Mutating a nanobody against a Bacteroidota HMA domain protein

The nanobody covered a largely helical surface on an HMA domain-containing protein from a Bacteroidota bacterium, where small and hydrophobic residues lay among charged side chains and neighbouring loops. All structures here, and all judgements of whether binding rose, fell or held, were computed rather than measured.

Target: MKNKIIIIALLFSGFTSAFTNKSFASVIGGKEKAVIQTSAMCGECQEKIEGAVKILDGIKSVDLNLDNKKLTVVFNPTLISLAQIKTAISAVGYDADEVKANGEAYNNLPKCCKKDGHE

Starting nanobody: QVQLVESGGALVQPGGSLRLSCAASGFDLRYAIVRWYRQAPGKEREWVAGMIVLPGQTSYEDSVKGRFTISRDDARNTVYLQMNSLKPEDTAVYYCNVQPFREYWGQGTQVTVSS

Modelled complex:
């Protein structure tokens, strides 16, 4: 939820109401940032993981860093959970922290995206 | 040798319905990210709907929510877009986009909503 100003609160004090709304919205309906360790190995892995997460309702932004394979995601926790985000990454064939890749999706990745092909 | 063939575009009156199909060959759609885009005359191509293989893992552009439904038939390796309550502003060429690993585009099917 964005930092919307409640018009009624303007009558008492913008500072008090704004602080309360900002804190409350940030904790409950605002944005949450998470960093997820993935098994991405290449730019096309990055594109597939980011593509799968981007289409989920509640996602604000995604950025996968190929150097350390970490996905930074900003999302609205009232619309989607971190667990659902991890499940989407698993569904397209990649590990997401403790959530292991779906086996069939993983098997359908190119060799360069599998640990056997990399080792 | 990946191929996507869209079909089902037609001329329809406002309030009508159409079902678009995107038949894929050369890969298994079950593990792809599937999307529909559309491009109206003189406008940029815009995303309409997306799907990944998980329950409740569909998403829609706001103007089509409740009217359009993306789905798939694994046995036919085909993606569908069911379009209900069509409006003149839905007039566009509709494109299937799939990403088994890299993205592939169909050639499009024309939908025209007019009296």
């Amino acid at each position: 939820m964005k930092n919307k100003i409640i018009i009624i609160a303007l009558l008492f004090s913008g500072f008090t109401s704004a602080f309360t709304n900002k804190s409350f919205a940030s904790v409950i309906g605002g944005k949450e940032k998470a960093v997820i360790q993935t098994s991405a190995m290449c730019g096309e892995c990055q594109e597939k993981i980011e593509g799968a997460v981007k289409i989920l309702d509640g996602i604000k932004s995604v950025d996968l860093n190929l150097d350390n394979k970490k996905l930074t995601v900003v999302f609205n926790p009232t619309l989607i959970s971190l667990a659902q985000i991890k499940t989407a990454i698993s569904a397209v064939g990649y590990d997401a922290d403790e959530v292991k890749a779906n086996g069939e999706a993983y098997n359908n990745l190119p060799k360069c995206c599998k640990k056997d092909g990399h080792e | 040798q990946v191929q996507l063939v869209e079909s089902g575009g037609a001329l329809v009156q406002p309030g009508g319905s159409l079902r678009l199909s995107c038949a894929a060959s050369g890969f298994d759609l079950r593990y792809a990210i599937v999307r529909w885009y559309r491009q109206a005359p003189g406008k940029e191509r815009e995303w309409v709907a997306g799907m990944i293989v998980l329950p409740g893992q569909t998403s829609y552009e706001d103007s089509v929510k409740g009217r359009f439904t993306i789905s798939r038939d694994d046995a036919r390796n085909t993606v569908y877009l069911q379009m209900n309550s069509l409006k003149p502003e839905d007039t566009a060429v509709y494109y299937c986009n799939v990403q088994p690993f890299r993205e592939y585009w169909g050639q499009g099917t024309q939908v025209t909503v007019s009296s």

Numbering runs sequentially along each chain, not by an antibody scheme. Mutated positions always belong to the nanobody. Each mutant was compared with the reference, the best design up to that point.

Mutant 1. Grafting I to L at position 33 onto the starting design loosened its predicted grip on the target. In CDR1, I33 had rested against target K48, G51 and A52, whereas the mutant could not be placed reliably. Leucine branches farther from the backbone than isoleucine, a shape that may have fitted this helix poorly.

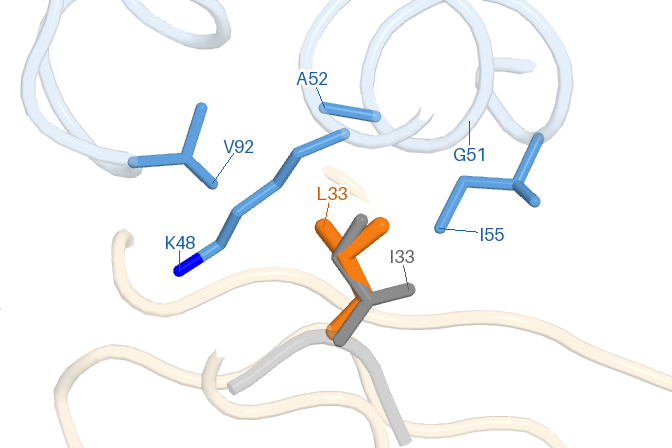
I to L at position 33 near target K48, G51 and A52, with the old side chain gray, the new one orange and target residues blue. Throughout, dashed lines are the polar contacts of just the one model drawn; a bond that most other predictions lack is treated as absent in the text.

Mutant 2. As a variant of the reference, Q to N at position 99 was predicted to be a much weaker binder. Q99, in CDR3, had only grazed target E47 and K48, and shortening it left the binding mode uncertain. Such light contacts did not explain so large a loss.

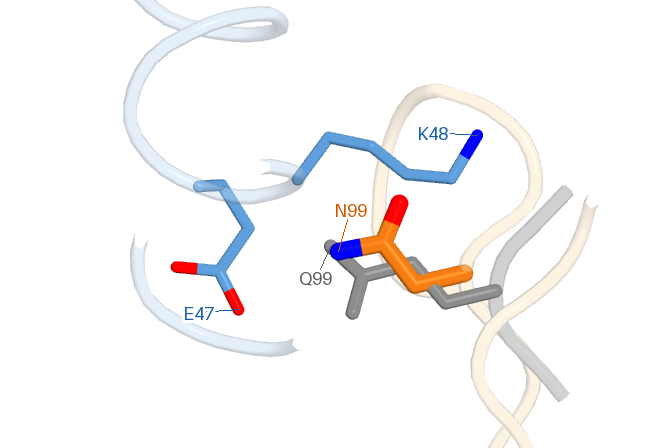
Q to N at position 99, beside target E47 and K48.

Mutant 3. With Y to F at position 31 and F to G at position 101, predicted binding suffered. F31 still lay against target E104, A105 and N108 but, lacking a hydroxyl, lost the hydrogen bond to E104. Glycine gave up most of F101's contact with target E44, C45, P110 and C113, while nanobody R102 settled against E44. Either mutation could have been responsible.

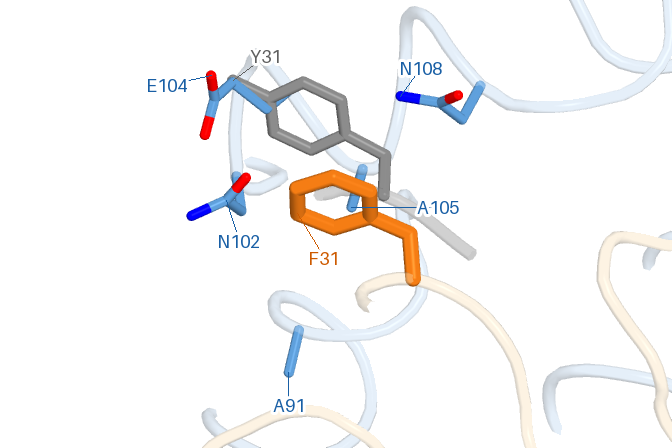
Y to F at position 31, near target E104, A105 and N108.

Mutant 4. When I to V at position 52 and P to R at position 100 were introduced, predicted binding was greatly weakened. I52, in CDR2, had covered hydrophobic target residues A52, I55 and A88, and the P100 backbone had hydrogen-bonded to target K48. No dependable complex emerged. Valine may have underfilled the patch, or arginine may have been repelled by K48.

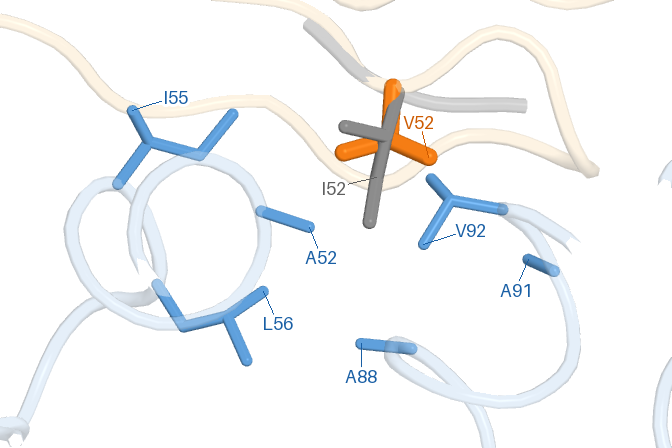
I to V at position 52, laid onto the earlier design's pose, near target A52, I55 and A88.

Mutant 5. The variant with D to I at position 28, A to N at position 32 and I to V at position 33, set against the reference, was a stronger predicted binder and replaced it. N32 formed a new hydrogen bond to target K48, V33 sat against target A52 and I55, and I28 brushed target N108. Nanobody Q99 gained a bond to target E47, and L54 and P55 gained contacts with target N102 and A91, respectively, although Y31 lost its backbone bond to K48. The credit belonged to the three mutations together.

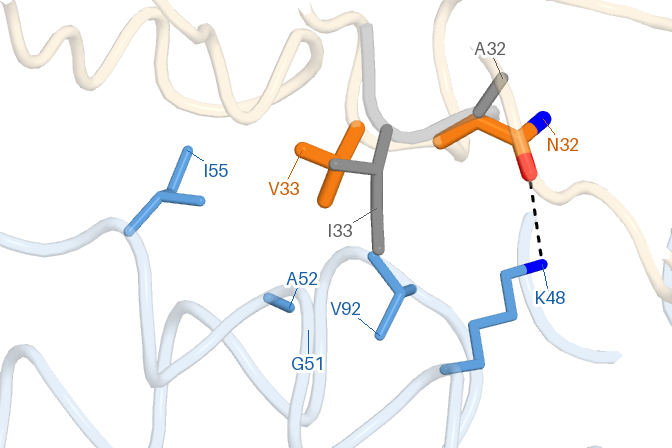
I to V at position 33 and A to N at position 32, near target K48, A52 and I55.

Mutant 6. Grafting Y to M at position 31 and R to P at position 35 onto the reference sharply loosened its modelled grip. The Y31 ring had lain along target E104, A105 and N108, and R35 had hydrogen-bonded to the backbone of target G51. The mutant's position was unresolved. Methionine has no flat ring, and proline can neither donate that bond nor easily fit a beta strand.

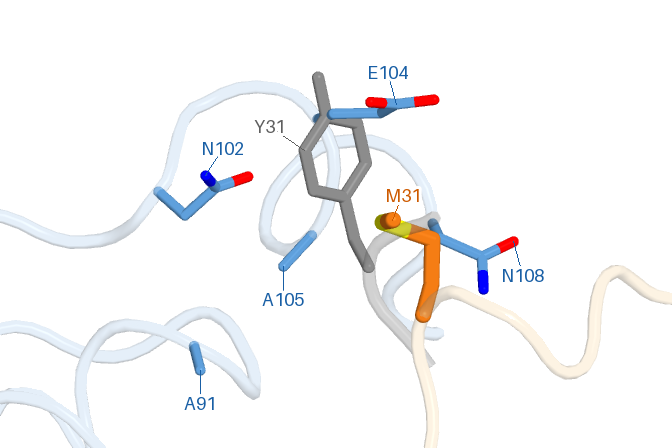
Y to M at position 31, near target E104, A105 and N108.

Mutant 7. As a variant of the reference, L to F at position 54 with P to K at position 100 and F to L at position 101 was predicted to bind far more weakly. L54 had touched target A91 and N102, P100 had bonded to K48, and F101 had met E44, P110 and C112. No trustworthy arrangement replaced these. Crowding at 54 or positive charge near K48 was plausible, but neither was isolated.

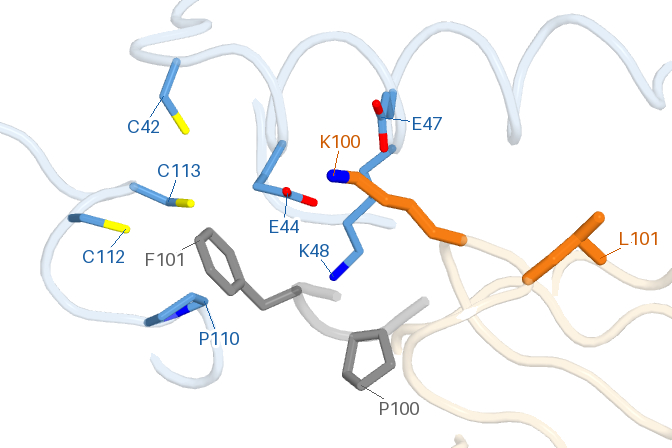
F to L at position 101 and P to K at position 100, laid onto the earlier design's pose, near target E44, K48 and P110.

Mutant 8. In the case of V to L at position 33, predicted binding suffered badly. V33 had fitted against target A52 and I55, and leucine again gave no reliable placement. Its failure in two backgrounds suggested that this spot preferred a side chain branched close to the backbone, as valine and isoleucine are.

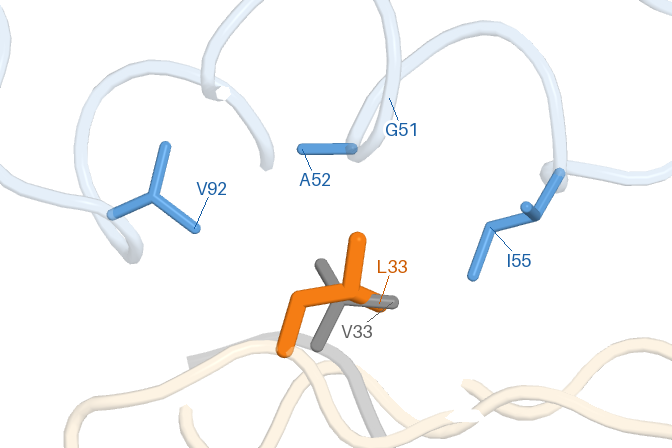
V to L at position 33, beside target A52 and I55.

Mutant 9. When Y to H at position 31, T to L at position 58 and P to A at position 100 were introduced, modelled binding was severely weakened. Y31 had covered target E104, A105 and N108, T58 had skimmed D57, and P100 had bonded to K48. The new complex was too uncertain to read. Histidine's smaller, more polar ring was one possible cause among three.

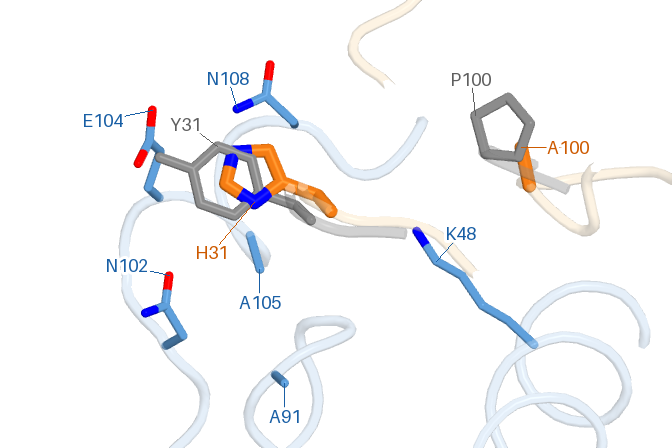
Y to H at position 31 and P to A at position 100, near target K48, E104, A105 and N108.

Mutant 10. The F to G variant at position 101, set against the reference, was a stronger predicted binder and was carried forward. F101 had pressed against target E44, P110 and C112, while glycine only brushed the first two. Contacts did not explain the gain, though CDR3 may have relaxed. The result cast suspicion on F31 in mutant 3, albeit in a different background.

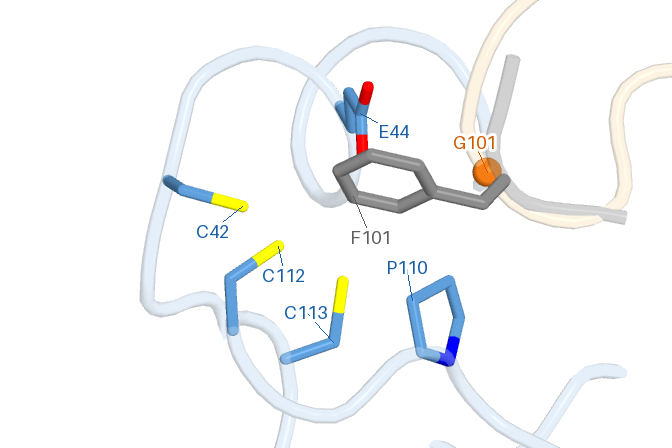
F to G at position 101, near target E44, P110 and C112.

Mutant 11. Grafting P to N at position 55 and P to G at position 100 onto the reference improved its predicted grip, and both were kept. N55 retained the contact with target A91, while G100 gave up the bond to K48. Nanobody Y31 regained its backbone bond to K48 and I52 met target A52, but R35, S59 and Q99 each lost a hydrogen bond. This exchange offered no clear explanation, although removing two rigid prolines may have let the loops settle.

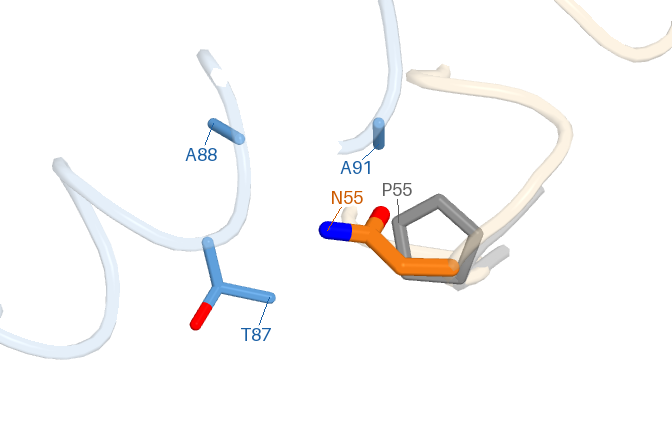
P to N at position 55, near target T87, A88 and A91.

Mutant 12. As a variant of the reference, L to Y at position 54 was a far weaker predicted binder. Tyrosine kept leucine's contacts with target A91 and N102 and added a hydrogen bond to N102. Nanobody S59 regained a bond to target D57, while N55 left A91. The added bonds made the loss hard to explain, but this and mutant 7 suggested that an aromatic ring was too bulky here.

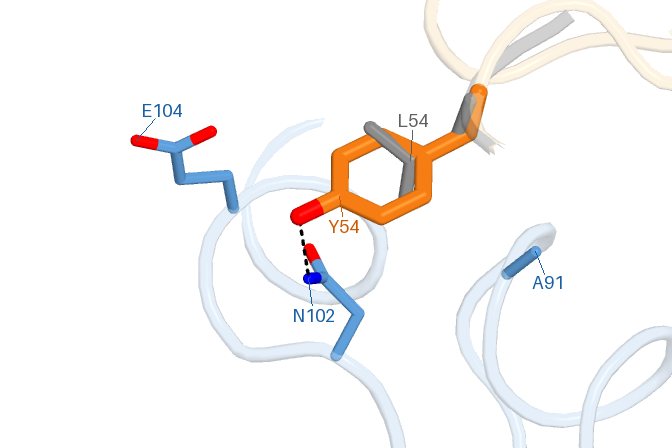
L to Y at position 54, near target A91, N102 and E104.

Mutant 13. With Q to A at position 57, T to S at position 58 and G to W at position 100, predicted binding improved, giving a new reference. Where glycine had hardly met the target, W100 lay against L109 and P110 and hydrogen-bonded to the N108 backbone. Nanobody Q99 now bonded to the backbones of target E44 and K48, although Y31 lost its bond to K48. A57 eased off target L56, and S58 made only faint contacts. Tryptophan's broad ring and NH group seemed the likeliest contributors, but were not tested alone.

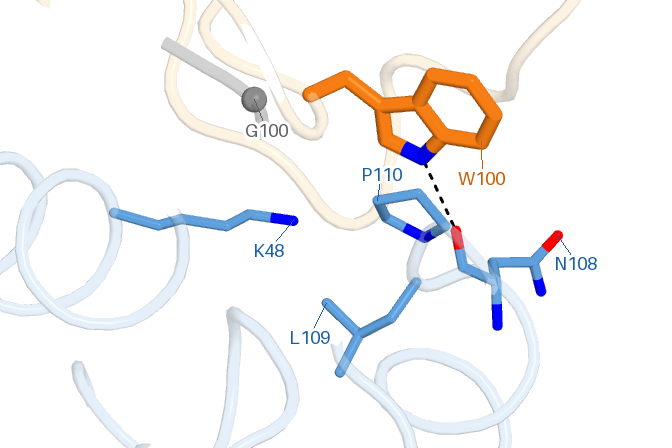
G to W at position 100, near target N108, L109 and P110.

Mutant 14. When I to F at position 28 and Y to R at position 31 were introduced, predicted binding was drastically weakened. I28 had only skirted target N108, while Y31 had covered E104, A105 and N108. No convincing complex was found. Arginine might have paired with E104, but was perhaps a poor substitute for a flat ring, and F28 may also have interfered.

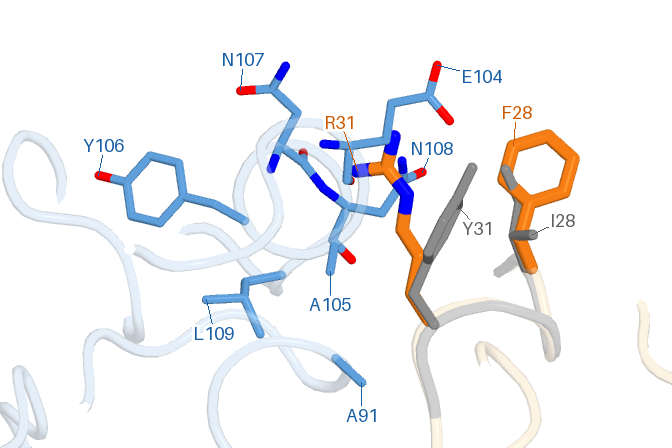
Y to R at position 31 and I to F at position 28, laid onto the earlier design's pose, near target E104, A105 and N108.

Mutant 15. The R to K variant at position 102, set against the reference, was predicted to be a roughly equivalent binder and was not adopted. Both positively charged side chains only grazed target E44, so little was probably at stake.

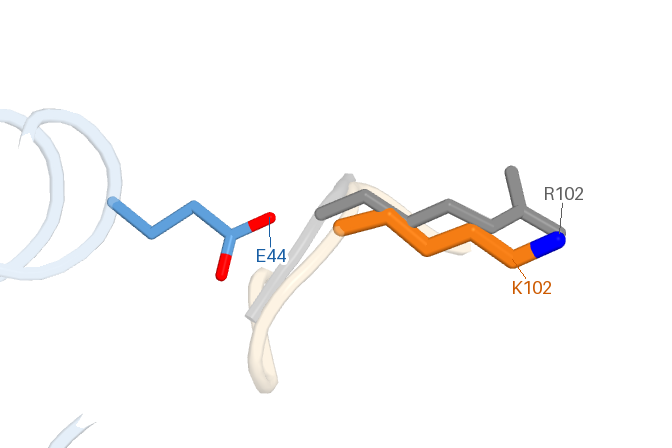
R to K at position 102, beside target E44.

Mutant 16. Grafting Y to F at position 31, Q to N at position 99 and W to V at position 100 onto the reference loosened its predicted grip. F31 preserved the ring contacts. The shorter N99 exchanged backbone bonds to target E44 and K48 for a bond to E47, and V100 abandoned target N108, L109 and P110. The CDR3 losses were the likelier cause.

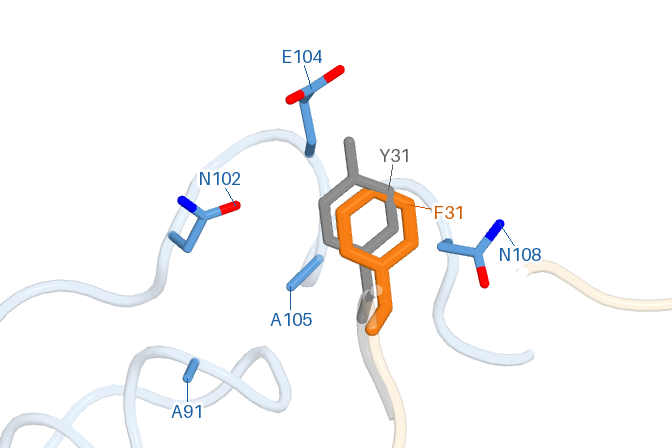
Y to F at position 31, near target E104, A105 and N108.

The best design overall was mutant 13, which also carried the mutations of mutants 5, 10 and 11 and was predicted to bind far better than the starting nanobody.

Final nanobody: QVQLVESGGALVQPGGSLRLSCAASGFILRYNVVRWYRQAPGKEREWVAGMIVLNGASSYEDSVKGRFTISRDDARNTVYLQMNSLKPEDTAVYYCNVQWGREYWGQGTQVTVSS

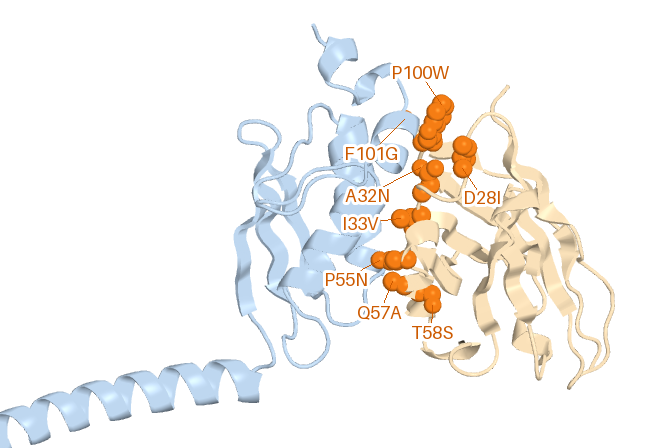
The final complex, with the target pale blue, the nanobody pale orange and side chains that differ from the start as orange spheres.

The predictions favored aliphatic side chains at the hydrophobic centre: nanobody V33 against target A52 and I55, I52 against A52, L56 and A88, and L54 against A91 and N102. They favored aromatics alongside, with Y31 over target E104, A105 and N108, and W100 against L109 and P110, followed by a small G101. Polar anchors completed the final model: N32 bonded to target K48, while R35, S59 and Q99 bonded to target backbone at G51, I55, and E44 and K48, respectively.

The predictions argued most directly against leucine at 33, tyrosine at 54 and shortening Q99. Replacing Y31, shrinking I52, or placing proline at 35 or a positive charge at 100 also looked unfavorable, though these were only tried alongside other mutations.